# An antibody Fv against the putative acetyltransferase SACOL2570

The target is the bacterial putative acetyltransferase SACOL2570: MATINHMEDPEKRAGMIFQPIHIEKNVWLGANVTVLPGVTIGEGSIIAAGAVVTKDVPANMVAAGVPAKVIRKVKKDTEKGEI

The starting antibody, numbered sequentially along each chain: VH: DVQLQESGPSLVKPSQTLSLTCSVTGDSIGFHEWSWIRKFPGNRLEYMGYVLNRGLFHYNPSLKSRISITRDTSKNQYYLDLNSVTTEDTATYYCANTNYYYWGQGTLVTVSA VL: DIVLTQSPATLSVTPGNSVSLSCRASQSVYAALHWYQQKSHESPRLLIKYDDIRLSGIPSRFSGSGSGTDFTLSINSVETEDFGMYFCQQDLSDNDTFGGGTKLEIK

This is the structural model for those sequences.
């Protein structure tokens, strides 16, 4: 299982424009997640293993699949007894 | 700011191919999904599909093999080709970005003999 | 396909009053339900994404609620600029679908 947190490194080459990936704090990435350039994954979100994230995921969302779809909001432990 | 602009013919004859261009400024299309949506007379919206690359795309099953969505990253443009049109394909055609935050202004295409 | 059924088809309201617009999905879309406004001769405008997340620049009188199959767009104290068409849309399935719309018009 591979987890990527707090990753970004914009690159610049002659005659090309690179679009950075922004992974905000407390994001949990399942194994083998692919995130495309220019995507932001919002704080506290969970991305299921094997997902391909092709567009932004708001904060505190659970996303899965290829392409990744938001399937629910992250639940808070104090209200629902789970995260 | 991201801007999208549809262009193409406003009139197409039945059985021909409807071909539209979406020109994008303010962002690169290279790694984004870009969609086509159309609005029929009577205000019904229909998602037509998107393309990211040859391995990741979707076309509405109702359009079957009539639709092709392609792109040219060197021109920063998206294309819609809809084959074998009928008068039922008369609609306003929109291009939109991956999150639907930005839409083109829409272009009315009339299919008429 | 996931069918989205909007009701009512037309809603007449006096400015200053509040309204609720309904969108029902034929199966659960979880939180993957979005709301758009479209005025005559304009492009659709995204108001609310993922059930209840209002986009920047959208007035606070607009709010979304619901989950699963039953969703509501609420407009508190309708203003004259709010009249037009409202559509819900889901993107949980591979084939996005839109509701048939609700026309909000002056009473």
């Amino acid at each position: 299982m591979a987890t990527i947190n707090h990753m970004e490194d914009p690159e610049k080459r002659a005659g090309m424009i690179f679009q950075p990936i922004h992974i905000e704090k407390n994001v949990w990435l399942g194994a083998n997640v692919t995130v495309l350039p220019g995507v932001t994954i919002g704080e506290g979100s969970i991305i299921a293993a094997g997902a391909v994230v092709t567009k932004d995921v708001p904060a505190n969302m659970v996303a899965a699949g290829v392409p990744a779809k938001v399937i629910r909001k992250v639940k808070k432990d104090t209200e629902k007894g789970e995260i | 700011d991201v801007q999208l602009q549809e262009s193409g013919p406003s009139l197409v004859k039945p059985s021909q191919t409807l071909s539209l261009t979406c020109s994008v400024t303010g962002d690169s299309i290279g790694f984004h999904e870009w969609s086509w949506i159309r609005k029929f007379p009577g205000n019904r919206l229909e998602y037509m599909g998107y393309v990211l690359n040859r391995g990741l795309f979707h076309y509405n099953p109702s359009l079957k093999s009539r639709i092709s969505i392609t792109r040219d990253t060197s021109k920063n443009q998206y294309y819609l080709d809809l084959n074998s049109v009928t008068t039922e394909d008369t609609a306003t055609y929109y291009c939109a970005n991956t999150n639907y935050y930005y839409w083109g202004q829409g272009t009315l295409v009339t299919v008429s003999a | 396909d996931i069918v989205l059924t909007q009701s009512p088809a037309t809603l007449s309201v006096t400015p200053g009053n509040s309204v609720s617009l309904s969108c029902r999905a034929s199966q659960s879309v979880y939180a993957a339900l979005h709301w758009y406004q479209q005025k005559s001769h304009e492009s659709p405008r995204l108001l609310i994404k993922y059930d209840d997340i209002r986009l920047s620049g959208i007035p606070s009188r607009f709010s979304g609620s619901g989950s699963g199959t039953d969703f509501t767009l609420s407009i508190n104290s309708v203003e004259t600029e709010d009249f037009g068409m409202y559509f819900c849309q889901q993107d949980l399935s591979d084939n996005d679908t839109f509701g048939g719309g609700t026309k909000l018009e002056i009473k």

All structures and binding effects described here come from computation, not measurement.

## The light-chain loops

The first mutant carries light D91T. In CDR-L3, D91 forms a salt bridge with target K55 and a backbone hydrogen bond to target K69. The mutation makes little difference to predicted complex formation. T91 only grazes K69, but heavy E33 now pairs with K55, which may compensate for the lost bridge. The starting design remains the parent sequence, the best so far and the basis for the next mutant.

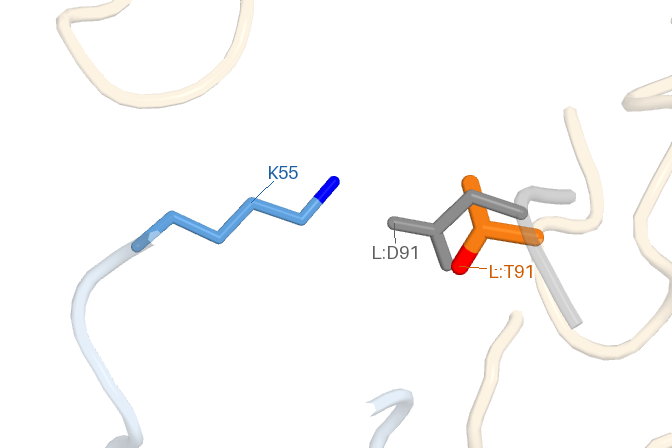
Light D91T near target K55, with the old side chain in gray, the new one in orange and the target in blue. In every panel, a dashed line is a polar contact in that particular model; the text counts only contacts that most of the models share.

Light S93N alters a residue in the same loop that only brushes target K69. With this mutation, binding is predicted to go down. The mutant cannot be placed reliably on the target, so no contact explains the loss. S93 stays.

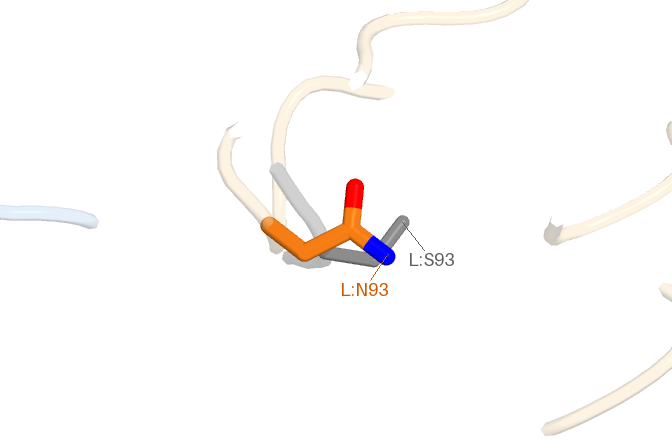
Light S93N, with no target residue close enough to be drawn.

Light Y30D replaces a CDR-L1 tyrosine that rests against target I71. It is a large gain for predicted binding. D30 lies against target R72 instead, while heavy E33 gains contact with target P67 and heavy H32 loses a hydrogen bond to target Q19. A short, polar side chain probably suits the basic R72 and K73 stretch better than a bulky ring does, and negative charge may help. This mutant becomes the parent sequence.

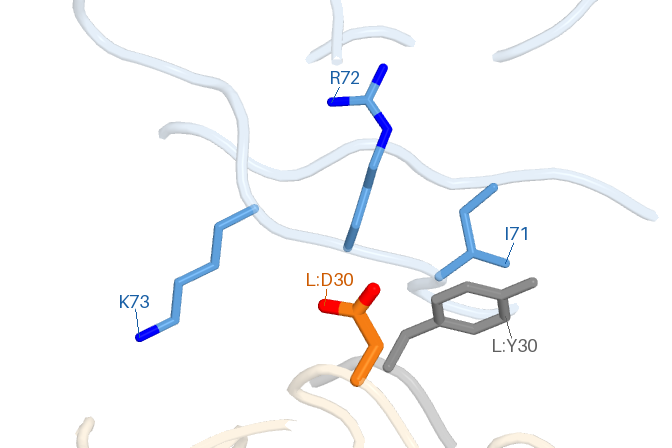
Light Y30D beside target I71, R72 and K73.

Light D52Y removes one of two CDR-L2 aspartates that form salt bridges with target K73. The computed verdict is that it is inconsequential. Y52 packs against the lysine, light D30 gains a hydrogen bond to the K73 backbone, and light A31 reaches target M61. These contacts may offset the lost bridge, especially since light D51 keeps its own. The mutation is not retained.

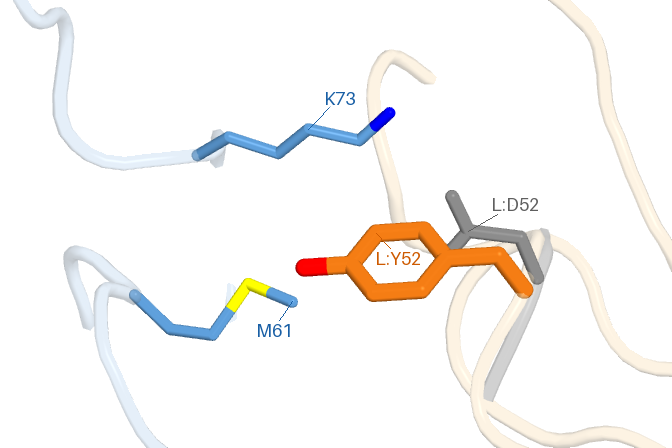
Light D52Y with target M61 and K73.

## CDR-H2 and the CDR3 loops

Heavy R54K and heavy L56F enter together in CDR-H2. R54 has no persistent contact with the target, whereas L56 lies against target V66 and P67. Predicted affinity improves. K54 also stays out of contact, while F56 packs against target V52, T54 and P67. The larger ring plausibly covers more of this mostly nonpolar patch, although neither mutation is tested alone. Both pass into the parent sequence.

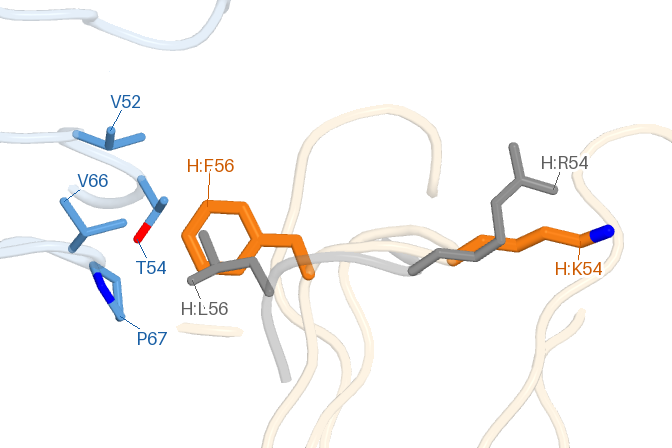
Heavy L56F and heavy R54K, with target V52, T54, V66 and P67.

The next mutant combines heavy Y100R in CDR-H3 with light S93T. Y100 makes no lasting contact, and S93 still only skims target K69. The pair leaves the modelled hold on the target tighter than that of the parent sequence. R100 remains out of contact and T93 is as marginal as the serine, so the contacts neither explain the gain nor assign it to one mutation. Both are carried forward.

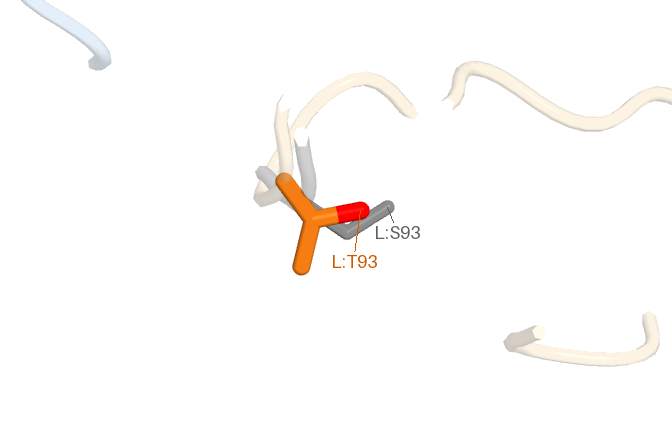
Light S93T, with the old binder laid onto the new pose and no target residue close enough to be drawn.

Heavy Y101V is paired with light D30S. Y101, in CDR-H3, grazes target D56, while D30 lies against target R72 and hydrogen-bonds to the K73 backbone. Predicted complex formation is about the same. V101 has no stable contact, and S30 hydrogen-bonds to the backbone of target I71. This suggests that a short side chain able to bond to the target's backbone can serve at light position 30 even without a charge, though the accompanying mutation clouds the comparison. Neither is kept.

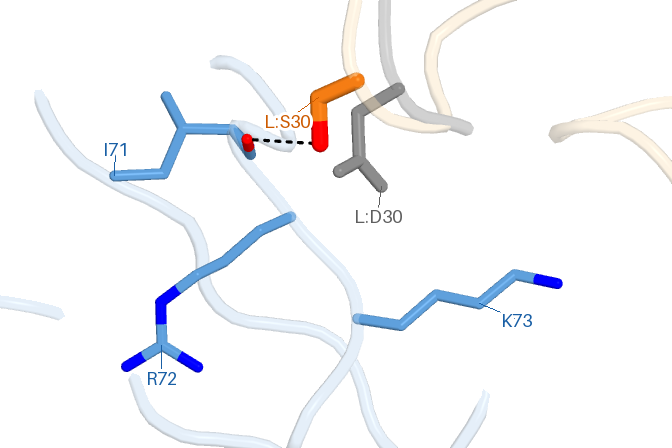
Light D30S beside target I71, R72 and K73.

## CDR-H1 and CDR-L1

Heavy G30R puts a long, basic side chain on a CDR-H1 position that has no regular contact with the target. If it is applied, binding is expected to stay roughly flat. R30 just reaches target I17, against which heavy F31 now also packs. The arginine seems too peripheral to contribute much, and the parent sequence keeps its glycine.

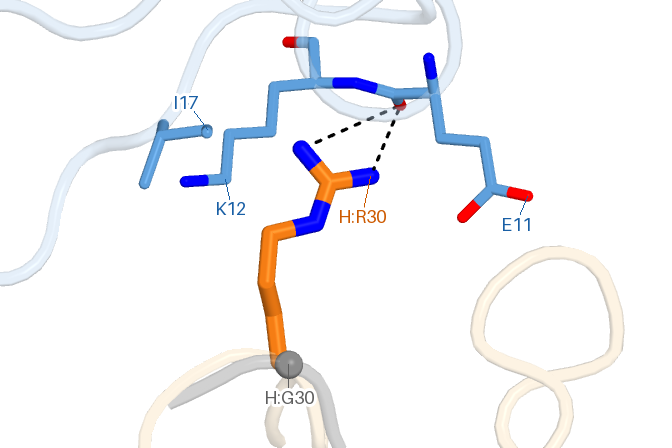
Heavy G30R with target E11, K12 and I17.

Heavy G30R then appears with light A31E. Unlike the uninvolved glycine, A31 in CDR-L1 sits against target M61 and K73. The combination is a loss for predicted binding. R30 grazes target N5, and E31 touches K73 but not M61. Light D51 loses its salt bridge to K73, and heavy F56 loses contact with target V52. Since G30R alone changes little, suspicion falls on the glutamate. The pair is dropped.

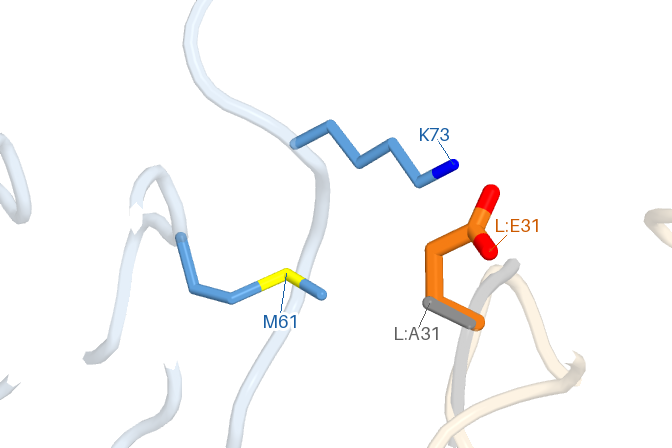
Light A31E with target M61 and K73.

Another mutant joins heavy F31Y to light A31E. F31, in CDR-H1, packs against target M16 and P37, and A31 against target M61 and K73. The computed verdict is detrimental. Y31 keeps P37, exchanges M16 for target I4 and hydrogen-bonds to the backbone of target H6, while heavy D27 loses its bond to target Q19. E31 lies against target R72 and K73; light D30 loses R72, and the light D51 bridge again disappears. The tyrosine's own effect cannot be separated out, and neither mutation is retained.

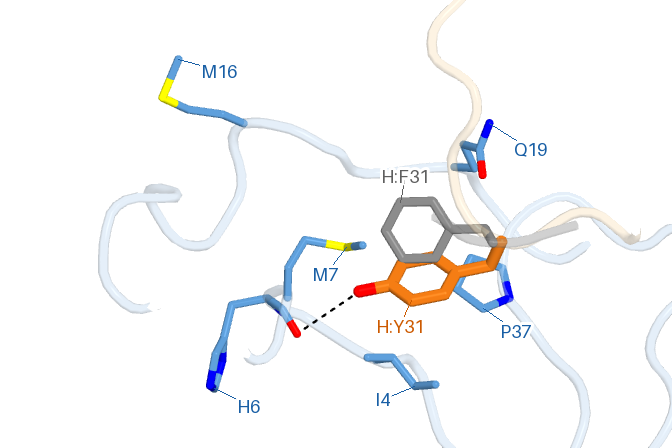
Heavy F31Y among target I4, H6, M16, Q19 and P37.

Light A31E is also tested alone, replacing the methyl group that touches target M61 and K73. Predicted affinity worsens, so this mutation could account for both preceding losses. E31 again contacts target R72 and K73 at the expense of M61, the light D30 contact with R72 and the light D51 salt bridge. An acid beside two basic residues looks attractive, but here it probably crowds and competes with the aspartates already present. A31 stays.

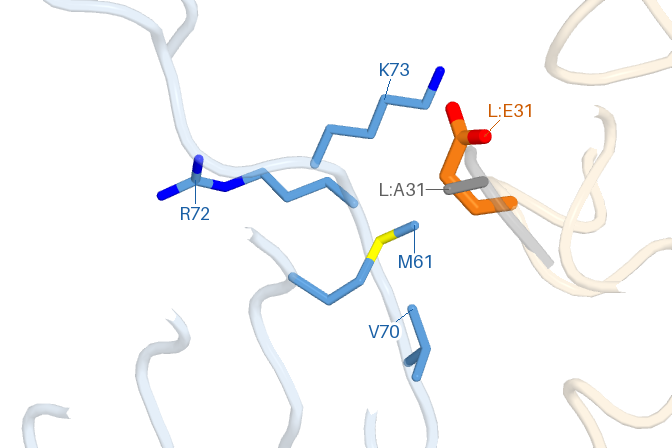
Light A31E with target M61, V70, R72 and K73.

## Packing contacts across both chains

Heavy T98L changes a CDR-H3 residue that leans on target K55. It leaves the predicted hold on the target much as it was. L98 makes no sustained contact, but heavy N99 takes over at K55 and heavy R100 hydrogen-bonds to the backbone of target G38, while heavy D27 loses target Q19. The loop appears to trade contacts without net benefit, and T98 is kept.

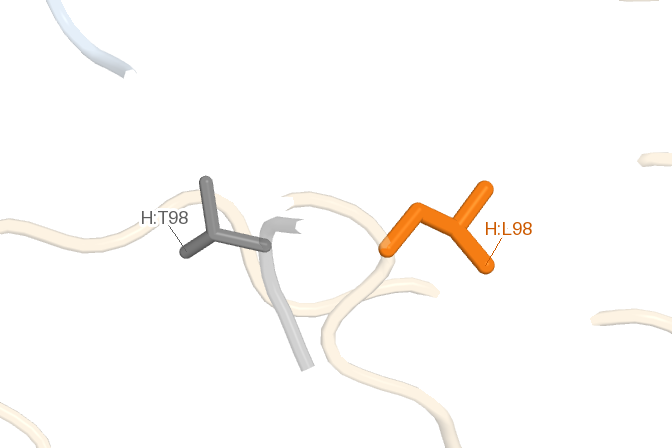
Heavy T98L, with the old binder laid onto the new pose and no target residue close enough to be drawn.

Heavy L52V and light Y50I each shrink a side chain. L52, in CDR-H2, touches target L36, and Y50, in CDR-L2, covers target P58, M61 and V70. The predicted consequence for complex formation is a large loss. No dependable pose emerges, so new contacts cannot be described. The shorter, branched side chains may fail to reach their nonpolar partners, but the loss cannot be pinned on either one. Both mutations are discarded.

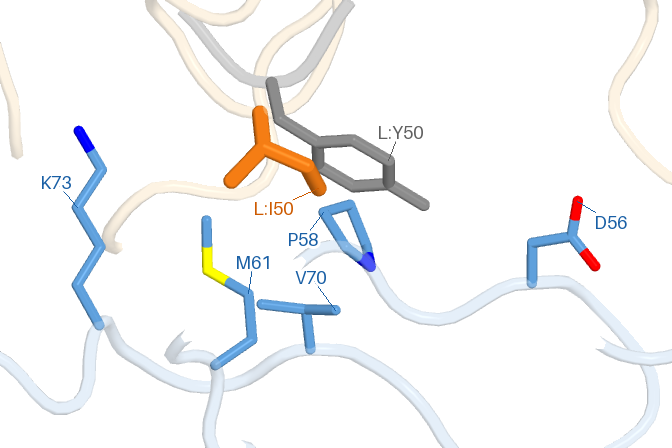
Light Y50I with target D56, P58, M61, V70 and K73.

Heavy F31H exchanges the ring that rests on target M16 and P37 for a smaller, more polar one. With it, binding is predicted to stay about level. H31 keeps P37 and touches target L36 instead of M16. Phenylalanine, tyrosine and histidine all meet this proline, which suggests that it accepts various flat rings. The parent sequence retains F31.

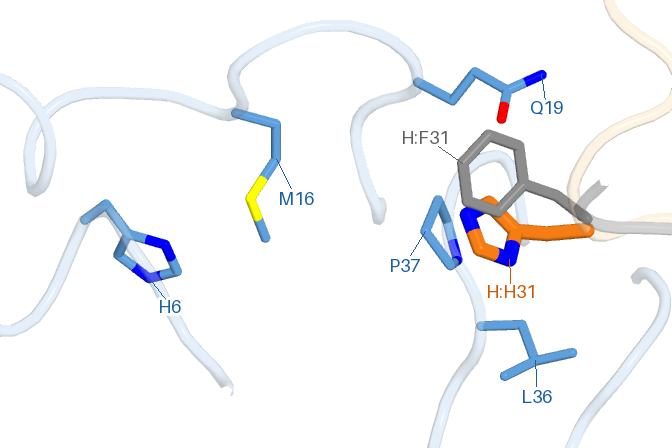
Heavy F31H among target H6, M16, Q19, L36 and P37.

Light D30Q and light D51Y remove two acids together. D30 contacts target R72 and the K73 backbone, and D51 forms a salt bridge with K73. The pair is a loss for computed binding. Q30 packs against target I71, as the original tyrosine did, without the backbone hydrogen bond, and Y51 packs against K73 with no charge to pair. Either change could be responsible: the result fits both a preference for short residues at position 30 and the losses seen when A31E disrupts the D51 bridge. Neither is kept.

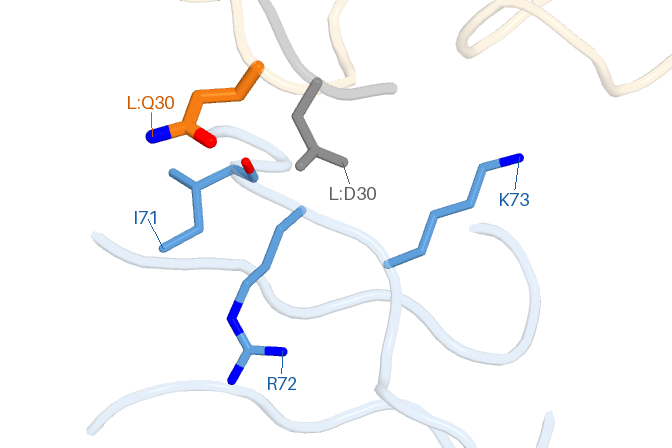
Light D30Q beside target I71, R72 and K73.

## What the target wants from a binder

The best design carries heavy R54K, L56F and Y100R with light Y30D and S93T: VH: DVQLQESGPSLVKPSQTLSLTCSVTGDSIGFHEWSWIRKFPGNRLEYMGYVLNKGFFHYNPSLKSRISITRDTSKNQYYLDLNSVTTEDTATYYCANTNRYYWGQGTLVTVSA VL: DIVLTQSPATLSVTPGNSVSLSCRASQSVDAALHWYQQKSHESPRLLIKYDDIRLSGIPSRFSGSGSGTDFTLSINSVETEDFGMYFCQQDLTDNDTFGGGTKLEIK

It is predicted to bind far better than the starting design, although its modelled interface is only moderately confident.

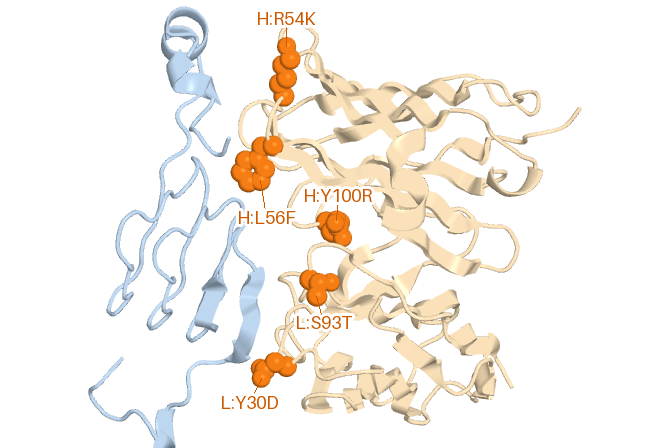
The final complex, with the target in pale blue, the binder in pale orange and the side chains that differ from the start as orange spheres.

At target R72 and K73, the predictions favor a short, polar residue at light position 30, where aspartate gives the clearest single gain. They also favor a small alanine at light 31 and an aspartate at light 51 paired with K73. The salt bridges from light D52 to K73 and light D91 to target K55 appear individually more replaceable.

On the nonpolar surfaces, the favored design places heavy F56 over target V52, T54, V66 and P67, light Y50 over target P58, M61 and V70, and heavy L52 against target L36. A ring at heavy 31 meets target P37, with phenylalanine and histidine faring about equally. Heavy D27 and E33 add hydrogen bonds to target Q19 and T54.

The predictions argue against glutamate at light 31, asparagine at light 93 and a return to tyrosine at light 30. They also disfavor combining light D30Q with D51Y and, most strongly, shrinking heavy L52 and light Y50 together.